# A nanobody against the strand face of a pilus biogenesis protein

A histidine, with a ring that can both pack and hydrogen-bond, sits among the strands of this site, in the company of threonines, a serine and aliphatic side chains. The target was a type IV pilus biogenesis protein from Rhodobacterales, possibly a single domain of it, and the binder was a nanobody of 121 residues.

Target sequence: MATPEATPDNVAALATQQIPPQGHDPVLIGTFGPDTDARALLRLPSGRIERVASGDRLAGMQITAIAPGLLHAIRRGQSVTLTIPGE

Starting nanobody: EVQLVESGGGLVQPGGSLRLSCAASGRTSSILEAGWFRQAPGKGRELVASILVRVDYTYYPDSVEGRFTISRDNAKRMVYLQMNSLRAEDTAVYYCAAKGRGSPGAYWAYWGQGTQVTVSS

Predicted starting complex, target first:
Amino acid sequence: MATPEATPDNVAALATQQIPPQGHDPVLIGTFGPDTDARALLRLPSGRIERVASGDRLAGMQITAIAPGLLHAIRRGQSVTLTIPGE
Amino acid sequence: EVQLVESGGGLVQPGGSLRLSCAASGRTSSILEAGWFRQAPGKGRELVASILVRVDYTYYPDSVEGRFTISRDNAKRMVYLQMNSLRAEDTAVYYCAAKGRGSPGAYWAYWGQGTQVTVSS
Repeated sequence: MATPEATPDNVAALATQQIPPQGHDPVLIGTFGPDTDARALLRLPSGRIERVASGDRLAGMQITAIAPGLLHAIRRGQSVTLTIPGE
Repeated sequence: EVQLVESGGGLVQPGGSLRLSCAASGRTSSILEAGWFRQAPGKGRELVASILVRVDYTYYPDSVEGRFTISRDNAKRMVYLQMNSLRAEDTAVYYCAAKGRGSPGAYWAYWGQGTQVTVSS
């Protein structure tokens, strides 16, 4: 199992990678398409599945990059980086 | 575990340039994203640059876009922040940070101890 990654400051609380954002963060289900037109499938907290591309805005996020198995977005000034679960 | 160590901070005049370095050690293959934050006295930490390690996608907030450039060198396990056209408001402690595999999407698991940048005439 994963070993906790501890540091002394507040942003490094010994939080494990539990799925705390069940009601808030989308889940990246898959990515597809060529590098120049990459797409992603996201499952929203509502359960709805949406297809997105770079430039789209969804769930408070501005989608900024999509690559194989990876999606980057900005939400409220925060970098949000999603990977496919289990990868 | 990953350790991050910043260097390159110092005193510089307005309009000047400075390059920060961040050396990563440990299980660096687990890093998905690296970034630079800054914290001025009395303020919270703010992200000023990030880079997705696999694809070299970079992000900058408006306050530094066009002036700051993040880059990396995988062979040397280094991340850099080139800061140009520095202003007094860029004065802050700058921190290198990284997201690892399995972290929640906005969580930065690894942090350096910071390097001071002072922009003063």

Residues are numbered sequentially along each chain, not by an antibody scheme. Every structure and effect here came from comparing computed models, and nothing was measured.

At the outset, the binder's CDR2 lay over that histidine, H72: L52 packed on target L70, H72 and T81, Y57 on T64, A65 and H72, and Y59 on I74. Binder E33, K99 and G105 made hydrogen bonds to the strand carrying target S79 and T81. Each round made one or two swaps in the current lead, initially this design, and was judged against it.

## The polar strand at S79 and T81

Round 1 made the CDR1 swap E33I, and predicted affinity fell. The glutamate had hydrogen-bonded to target S79 and T81, and with isoleucine the model could not place the binder reliably. A hydrocarbon side chain offers those hydroxyls no partner, which probably explains the loss.

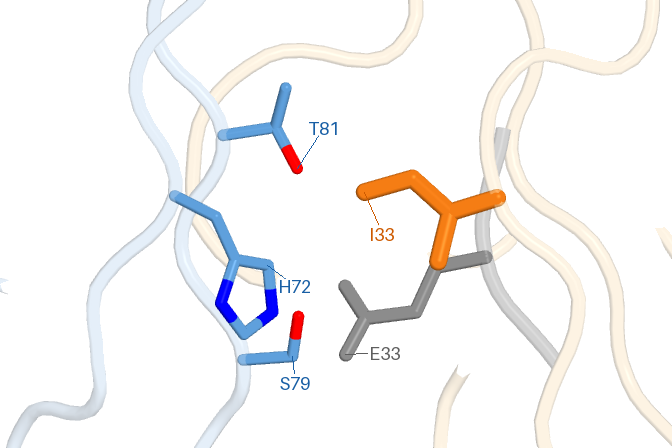
E33I near target H72, S79 and T81, with the old side chain gray, the new one orange and target residues blue. The close-ups each come from a single predicted structure, whose polar contacts are dashed; a bond that most other predictions lack is treated as absent in the text.

K99G, in CDR3, came in round 2 and was predicted to be damaging. The lysine had bonded to target T81 and to both the side chain and backbone of S79, while also packing on S79. Glycine can supply none of these side-chain contacts, and no dependable pose emerged.

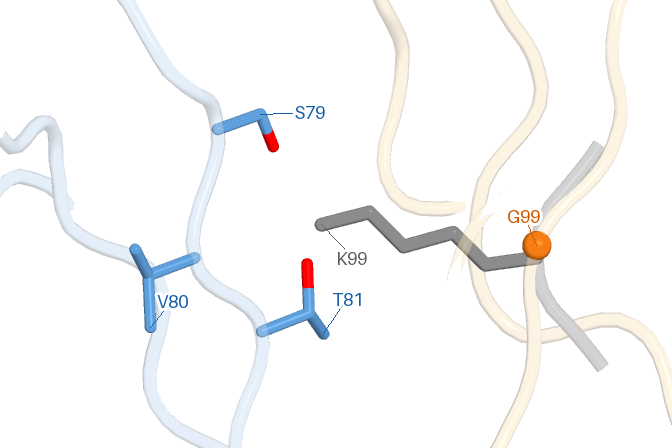
K99G laid onto the earlier pose, beside target S79, V80 and T81.

Round 3 paired E33Q with Y107R, and the variant was expected to be a weaker binder. Its placement was uncertain. Glutamine keeps the shape of E33 without the charge, which might loosen the bonds to target S79 and T81. Binder Y107 had no regular contact, but its share of the effect could not be separated.

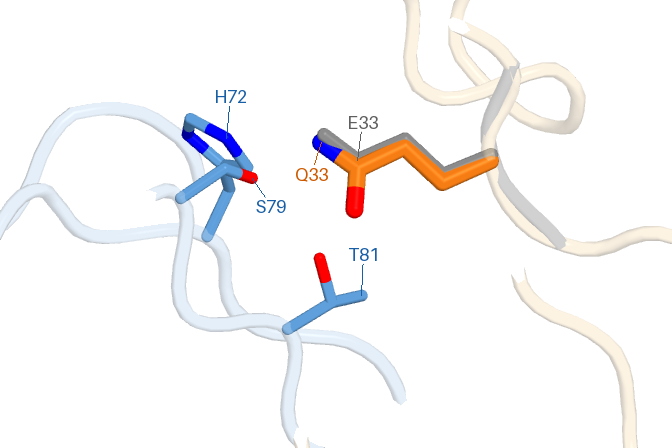
E33Q laid onto the earlier pose, near target H72, S79 and T81.

With S50L in round 4, predicted affinity dropped. This CDR2 serine had only grazed target H72 and S79, and the leucine variant had no settled pose. There may have been too little room for a bulky nonpolar group between those polar residues.

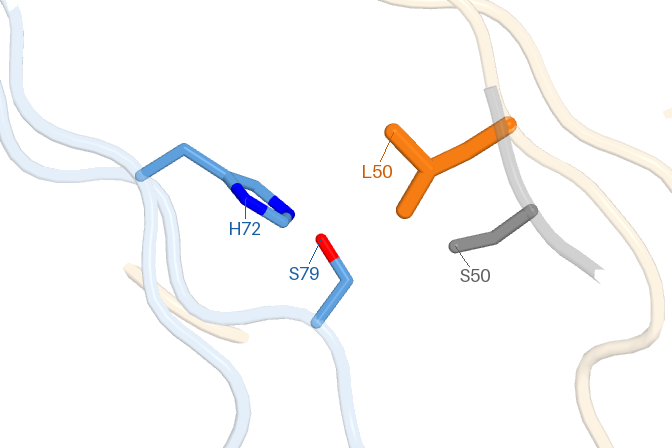
S50L beside target H72 and S79.

## CDR3 and its neighbours

Round 5 introduced Y110F, which was predicted to be tolerated. Neither ring touched the target consistently, so the missing hydroxyl apparently had no job at the interface. The current lead was retained.

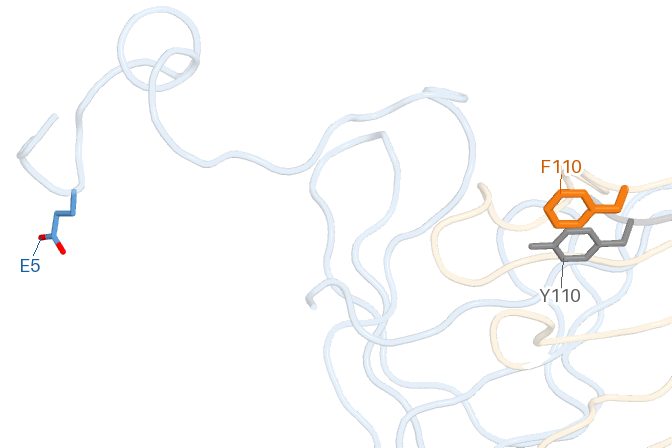
Y110F, shown with target E5.

K99R and W108Y, combined in round 6, were expected to weaken binding. No trustworthy pose was found. Arginine keeps the positive charge, but its broad, flat tip may not reproduce lysine's bonds to target S79 and T81. Binder W108 had brushed S79, so either swap could have contributed.

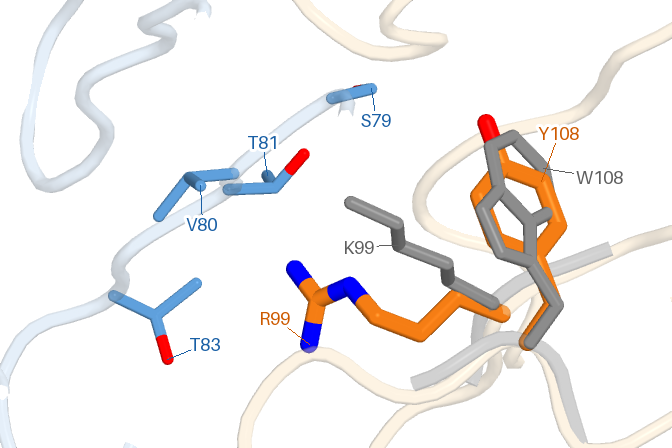
K99R and W108Y laid onto the earlier pose, with target S79, V80, T81 and T83.

In round 7, G102V lowered predicted affinity. The glycine had no lasting target contact, so lost contacts do not explain why the pose became uncertain. Valine may have restricted a backbone bend that CDR3 needed.

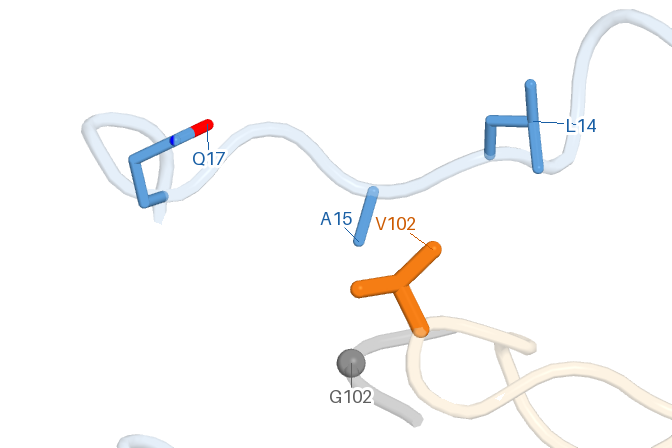
G102V, shown with target L14, A15 and Q17.

Round 8 combined Y59L with G105D and was predicted to be damaging. Binder Y59 had packed on target I74, G105 had made a backbone-to-backbone hydrogen bond with T81, and the variant could not be docked with confidence. Leucine offers less packing surface, while aspartate might be unwelcome near target D25, but neither swap was tested alone.

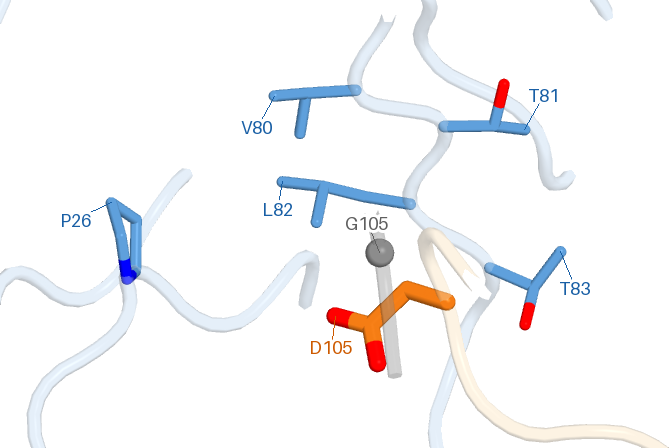
G105D near target P26, V80, T81 and L82.

S103H with G105Q, in round 9, gave what was expected to be a weaker binder. Again the pose was unresolved. Binder S103 had no stable contact, but two larger side chains in this turn may have disturbed the backbone bond from position 105 to target T81.

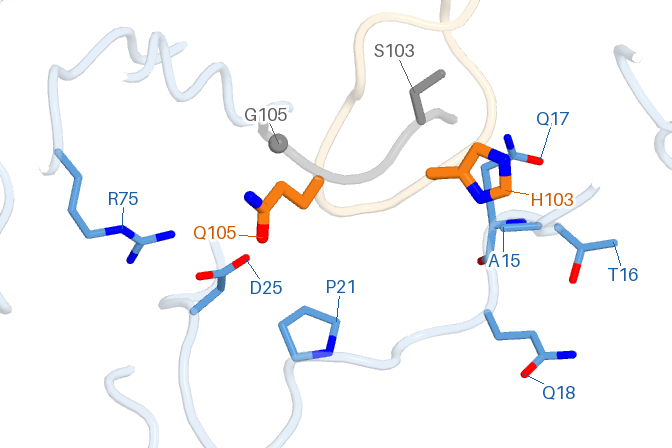
S103H and G105Q laid onto the earlier pose, with target residues including Q17, P21, D25 and R75.

Round 10 made E33Q and K99Y together, and predicted affinity was about unchanged. The binder, however, adopted a different pose. Both positions gave up their bonds to target S79 and T81, with Q33 merely skimming target T31 and Y99 skimming I84. The tie therefore did not show that these residues could serve in the original arrangement, and the starting design remained the current lead.

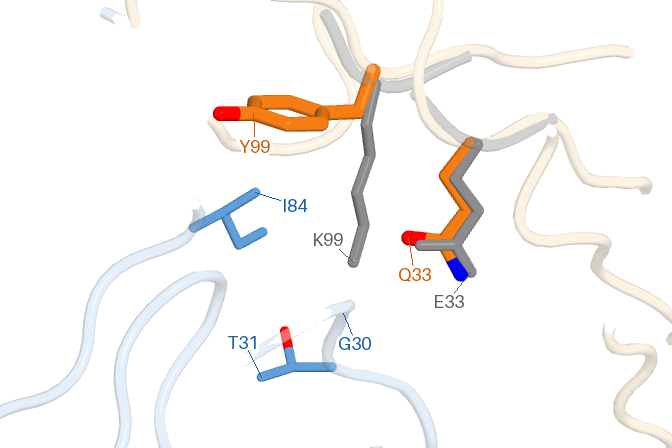
E33Q and K99Y near target G30, T31 and I84, with the old binder laid onto the new pose.

## The surface around H72

Y57H, the swap in round 11, raised predicted affinity sharply. The tyrosine had packed on target T64, A65 and H72, whereas the histidine kept only T64 and A65. Packing of binder L52 on target L70, and of K99 on S79, also disappeared. These losses do not explain the gain, although a smaller, more polar ring may sit more comfortably beside T64. This variant became the current lead.

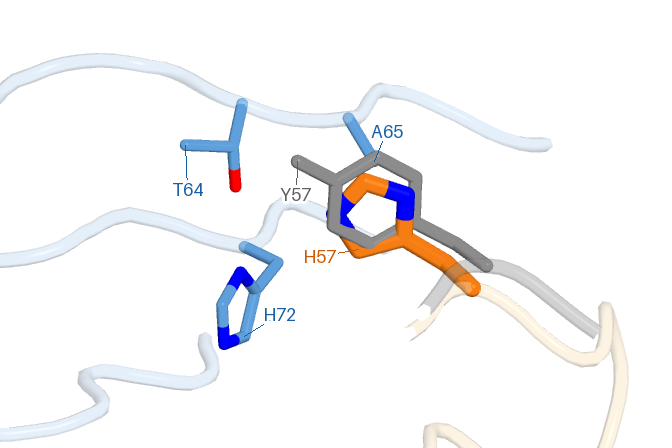
Y57H beside target T64, A65 and H72.

Round 12 tried L52R, which was predicted to be severely damaging. The leucine had packed on target H72, and with arginine no reliable pose remained. A long, charged side chain probably fitted poorly where a compact nonpolar one had covered the ring.

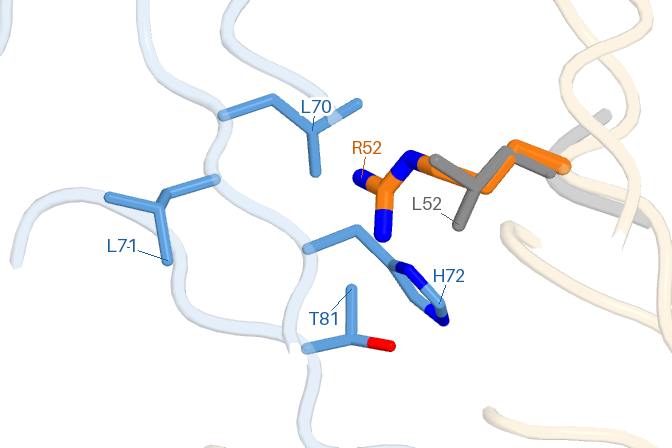
L52R laid onto the earlier pose, with target L70, L71, H72 and T81.

Y59W in round 13 was expected to give a stronger binder. Tyrosine had packed on target I74 alone, while tryptophan reached both I74 and H72, and binder L52 regained its contact with L70. The broader ring plausibly covered more of this surface. The swap joined H57 in the current lead.

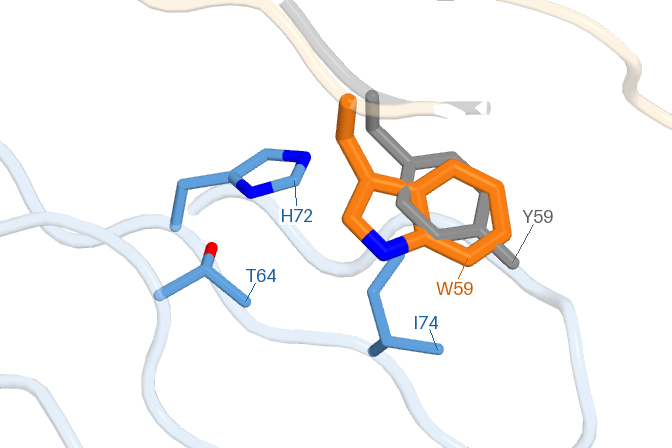
Y59W beside target T64, H72 and I74.

In round 14, L32I and S50T were together predicted to be advantageous. Binder L32 had packed on target T81 and T83, which I32 only grazed. T50 lightly touched H72 and S79, where serine had brushed just H72. Elsewhere, binder H57 gained a hydrogen bond to T64 and packing on H72, while L52 lost L70. The benefit may have come from a subtle reseating of CDR2, but neither swap could be credited individually. Both were carried forward.

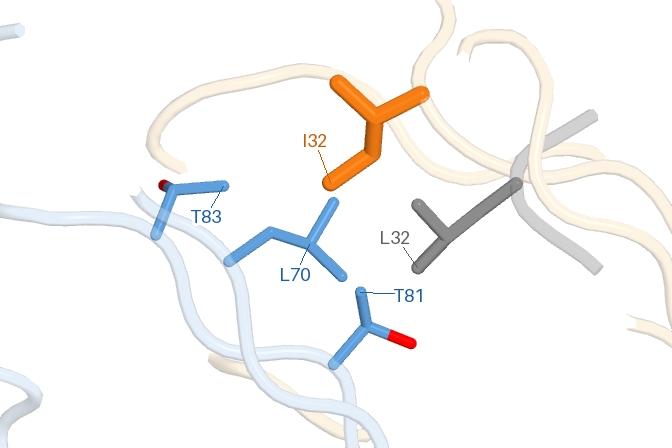
L32I near target L70, T81 and T83.

## The CDR3 turn and the CDR2 contacts

Round 15 paired V53T with G105T, leaving predicted affinity essentially level. Binder position 53 had no persistent contact either way. In a shifted pose, T105 exchanged the backbone bond with target T81 for a hydrogen bond to D25 and packing on L82. Binder S103 and P104 gained bonds to T83, and P104 packed on P85. Neither swap was kept.

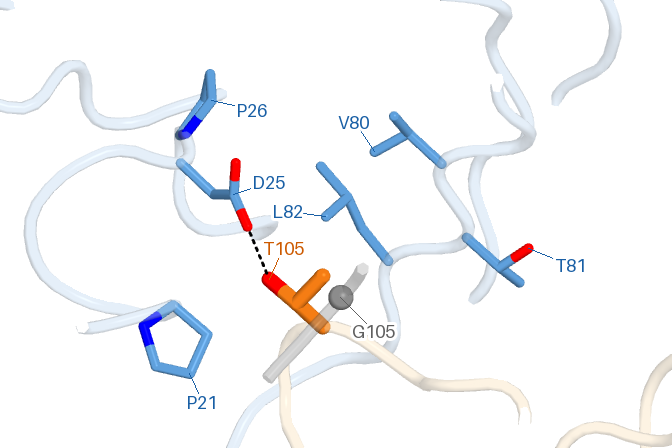
G105T among target D25, P26, V80, T81 and L82.

G105T alone, in round 16, was predicted to be neutral. The pose shifted and the same new contacts appeared, showing that they did not require V53T. The backbone bond from position 105 to target T81 was lost, as was the packing of binder H57 on H72. Gains and losses seemed to cancel, and the current lead stood.

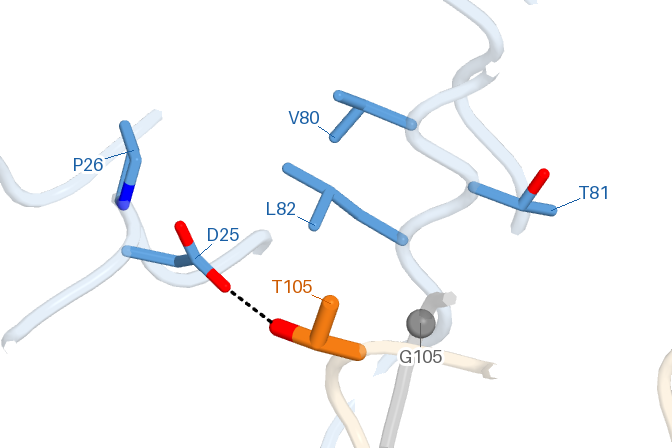
G105T near target D25, V80, T81 and L82.

With L52N in round 17, predicted affinity fell steeply. Asparagine packed on target L70 instead of H72. It is close to leucine in size, so this result and L52R together suggested that the position needed nonpolar contact with the histidine.

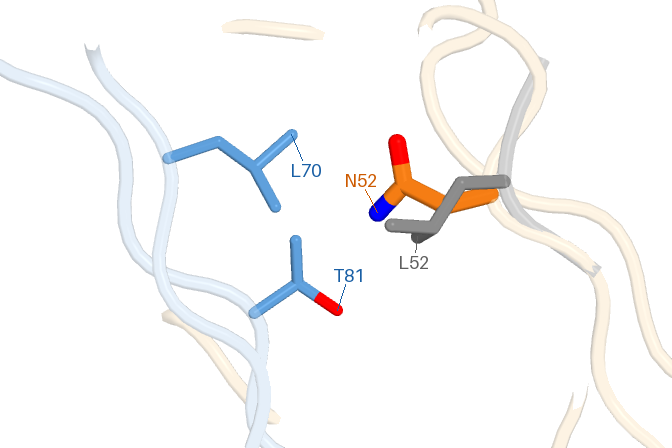
L52N near target L70 and T81, with the old binder laid onto the new pose.

Round 18 made G105R, which was predicted to be tolerated without benefit. The pose shifted, and arginine replaced the backbone bond to target T81 with a salt bridge to D25 and packing on V80 and L82. Binder K99 gained packing on T81, and G102 a bond to T83. Meanwhile H57 lost its H72 packing and moved its hydrogen bond to the backbone of T64. The salt bridge thus came with rearrangements that apparently offset it, and the swap was not kept.

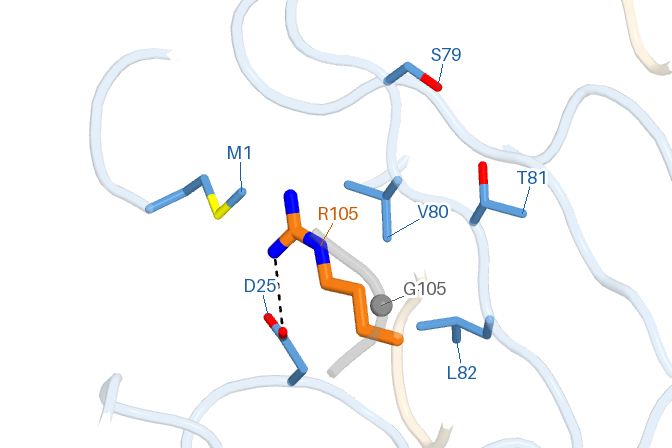
G105R near target D25, V80, T81 and L82.

## The interface as a whole

The best design was that of round 14, carrying L32I, S50T, Y57H and Y59W. Its interface was modelled with confidence, and it was expected to be a far stronger binder than the start.

Final nanobody: EVQLVESGGGLVQPGGSLRLSCAASGRTSSIIEAGWFRQAPGKGRELVATILVRVDHTWYPDSVEGRFTISRDNAKRMVYLQMNSLRAEDTAVYYCAAKGRGSPGAYWAYWGQGTQVTVSS

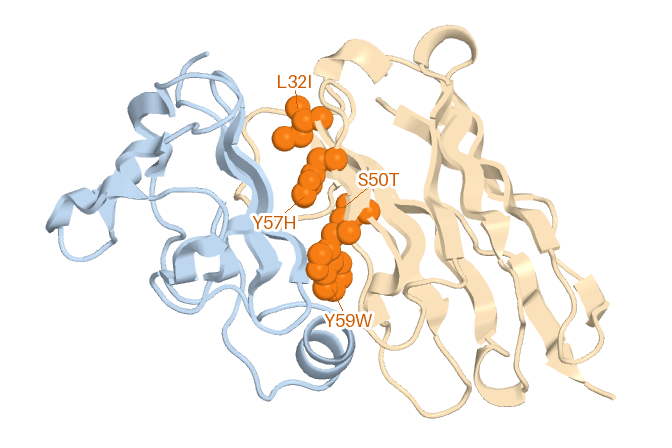
The final complex, with the target pale blue, the binder pale orange and the side chains that differ from the start as orange spheres.

The predictions favored two kinds of contact. Along target S79 and T81, they favored polar partners: glutamate at binder position 33 and lysine at 99, supported by the backbone of G105. Across target T64, A65, H72 and I74, they favored fitted packing: leucine at 52, histidine at 57 and tryptophan at 59. Isoleucine at 32 and threonine at 50 were favored as a pair.

The models argued against a polar or charged residue at 52, leucine at 50, valine at 102, and removing the hydrogen-bonding groups at 33 or 99 singly. Reaching target D25 from position 105 shifted the pose and brought no predicted gain.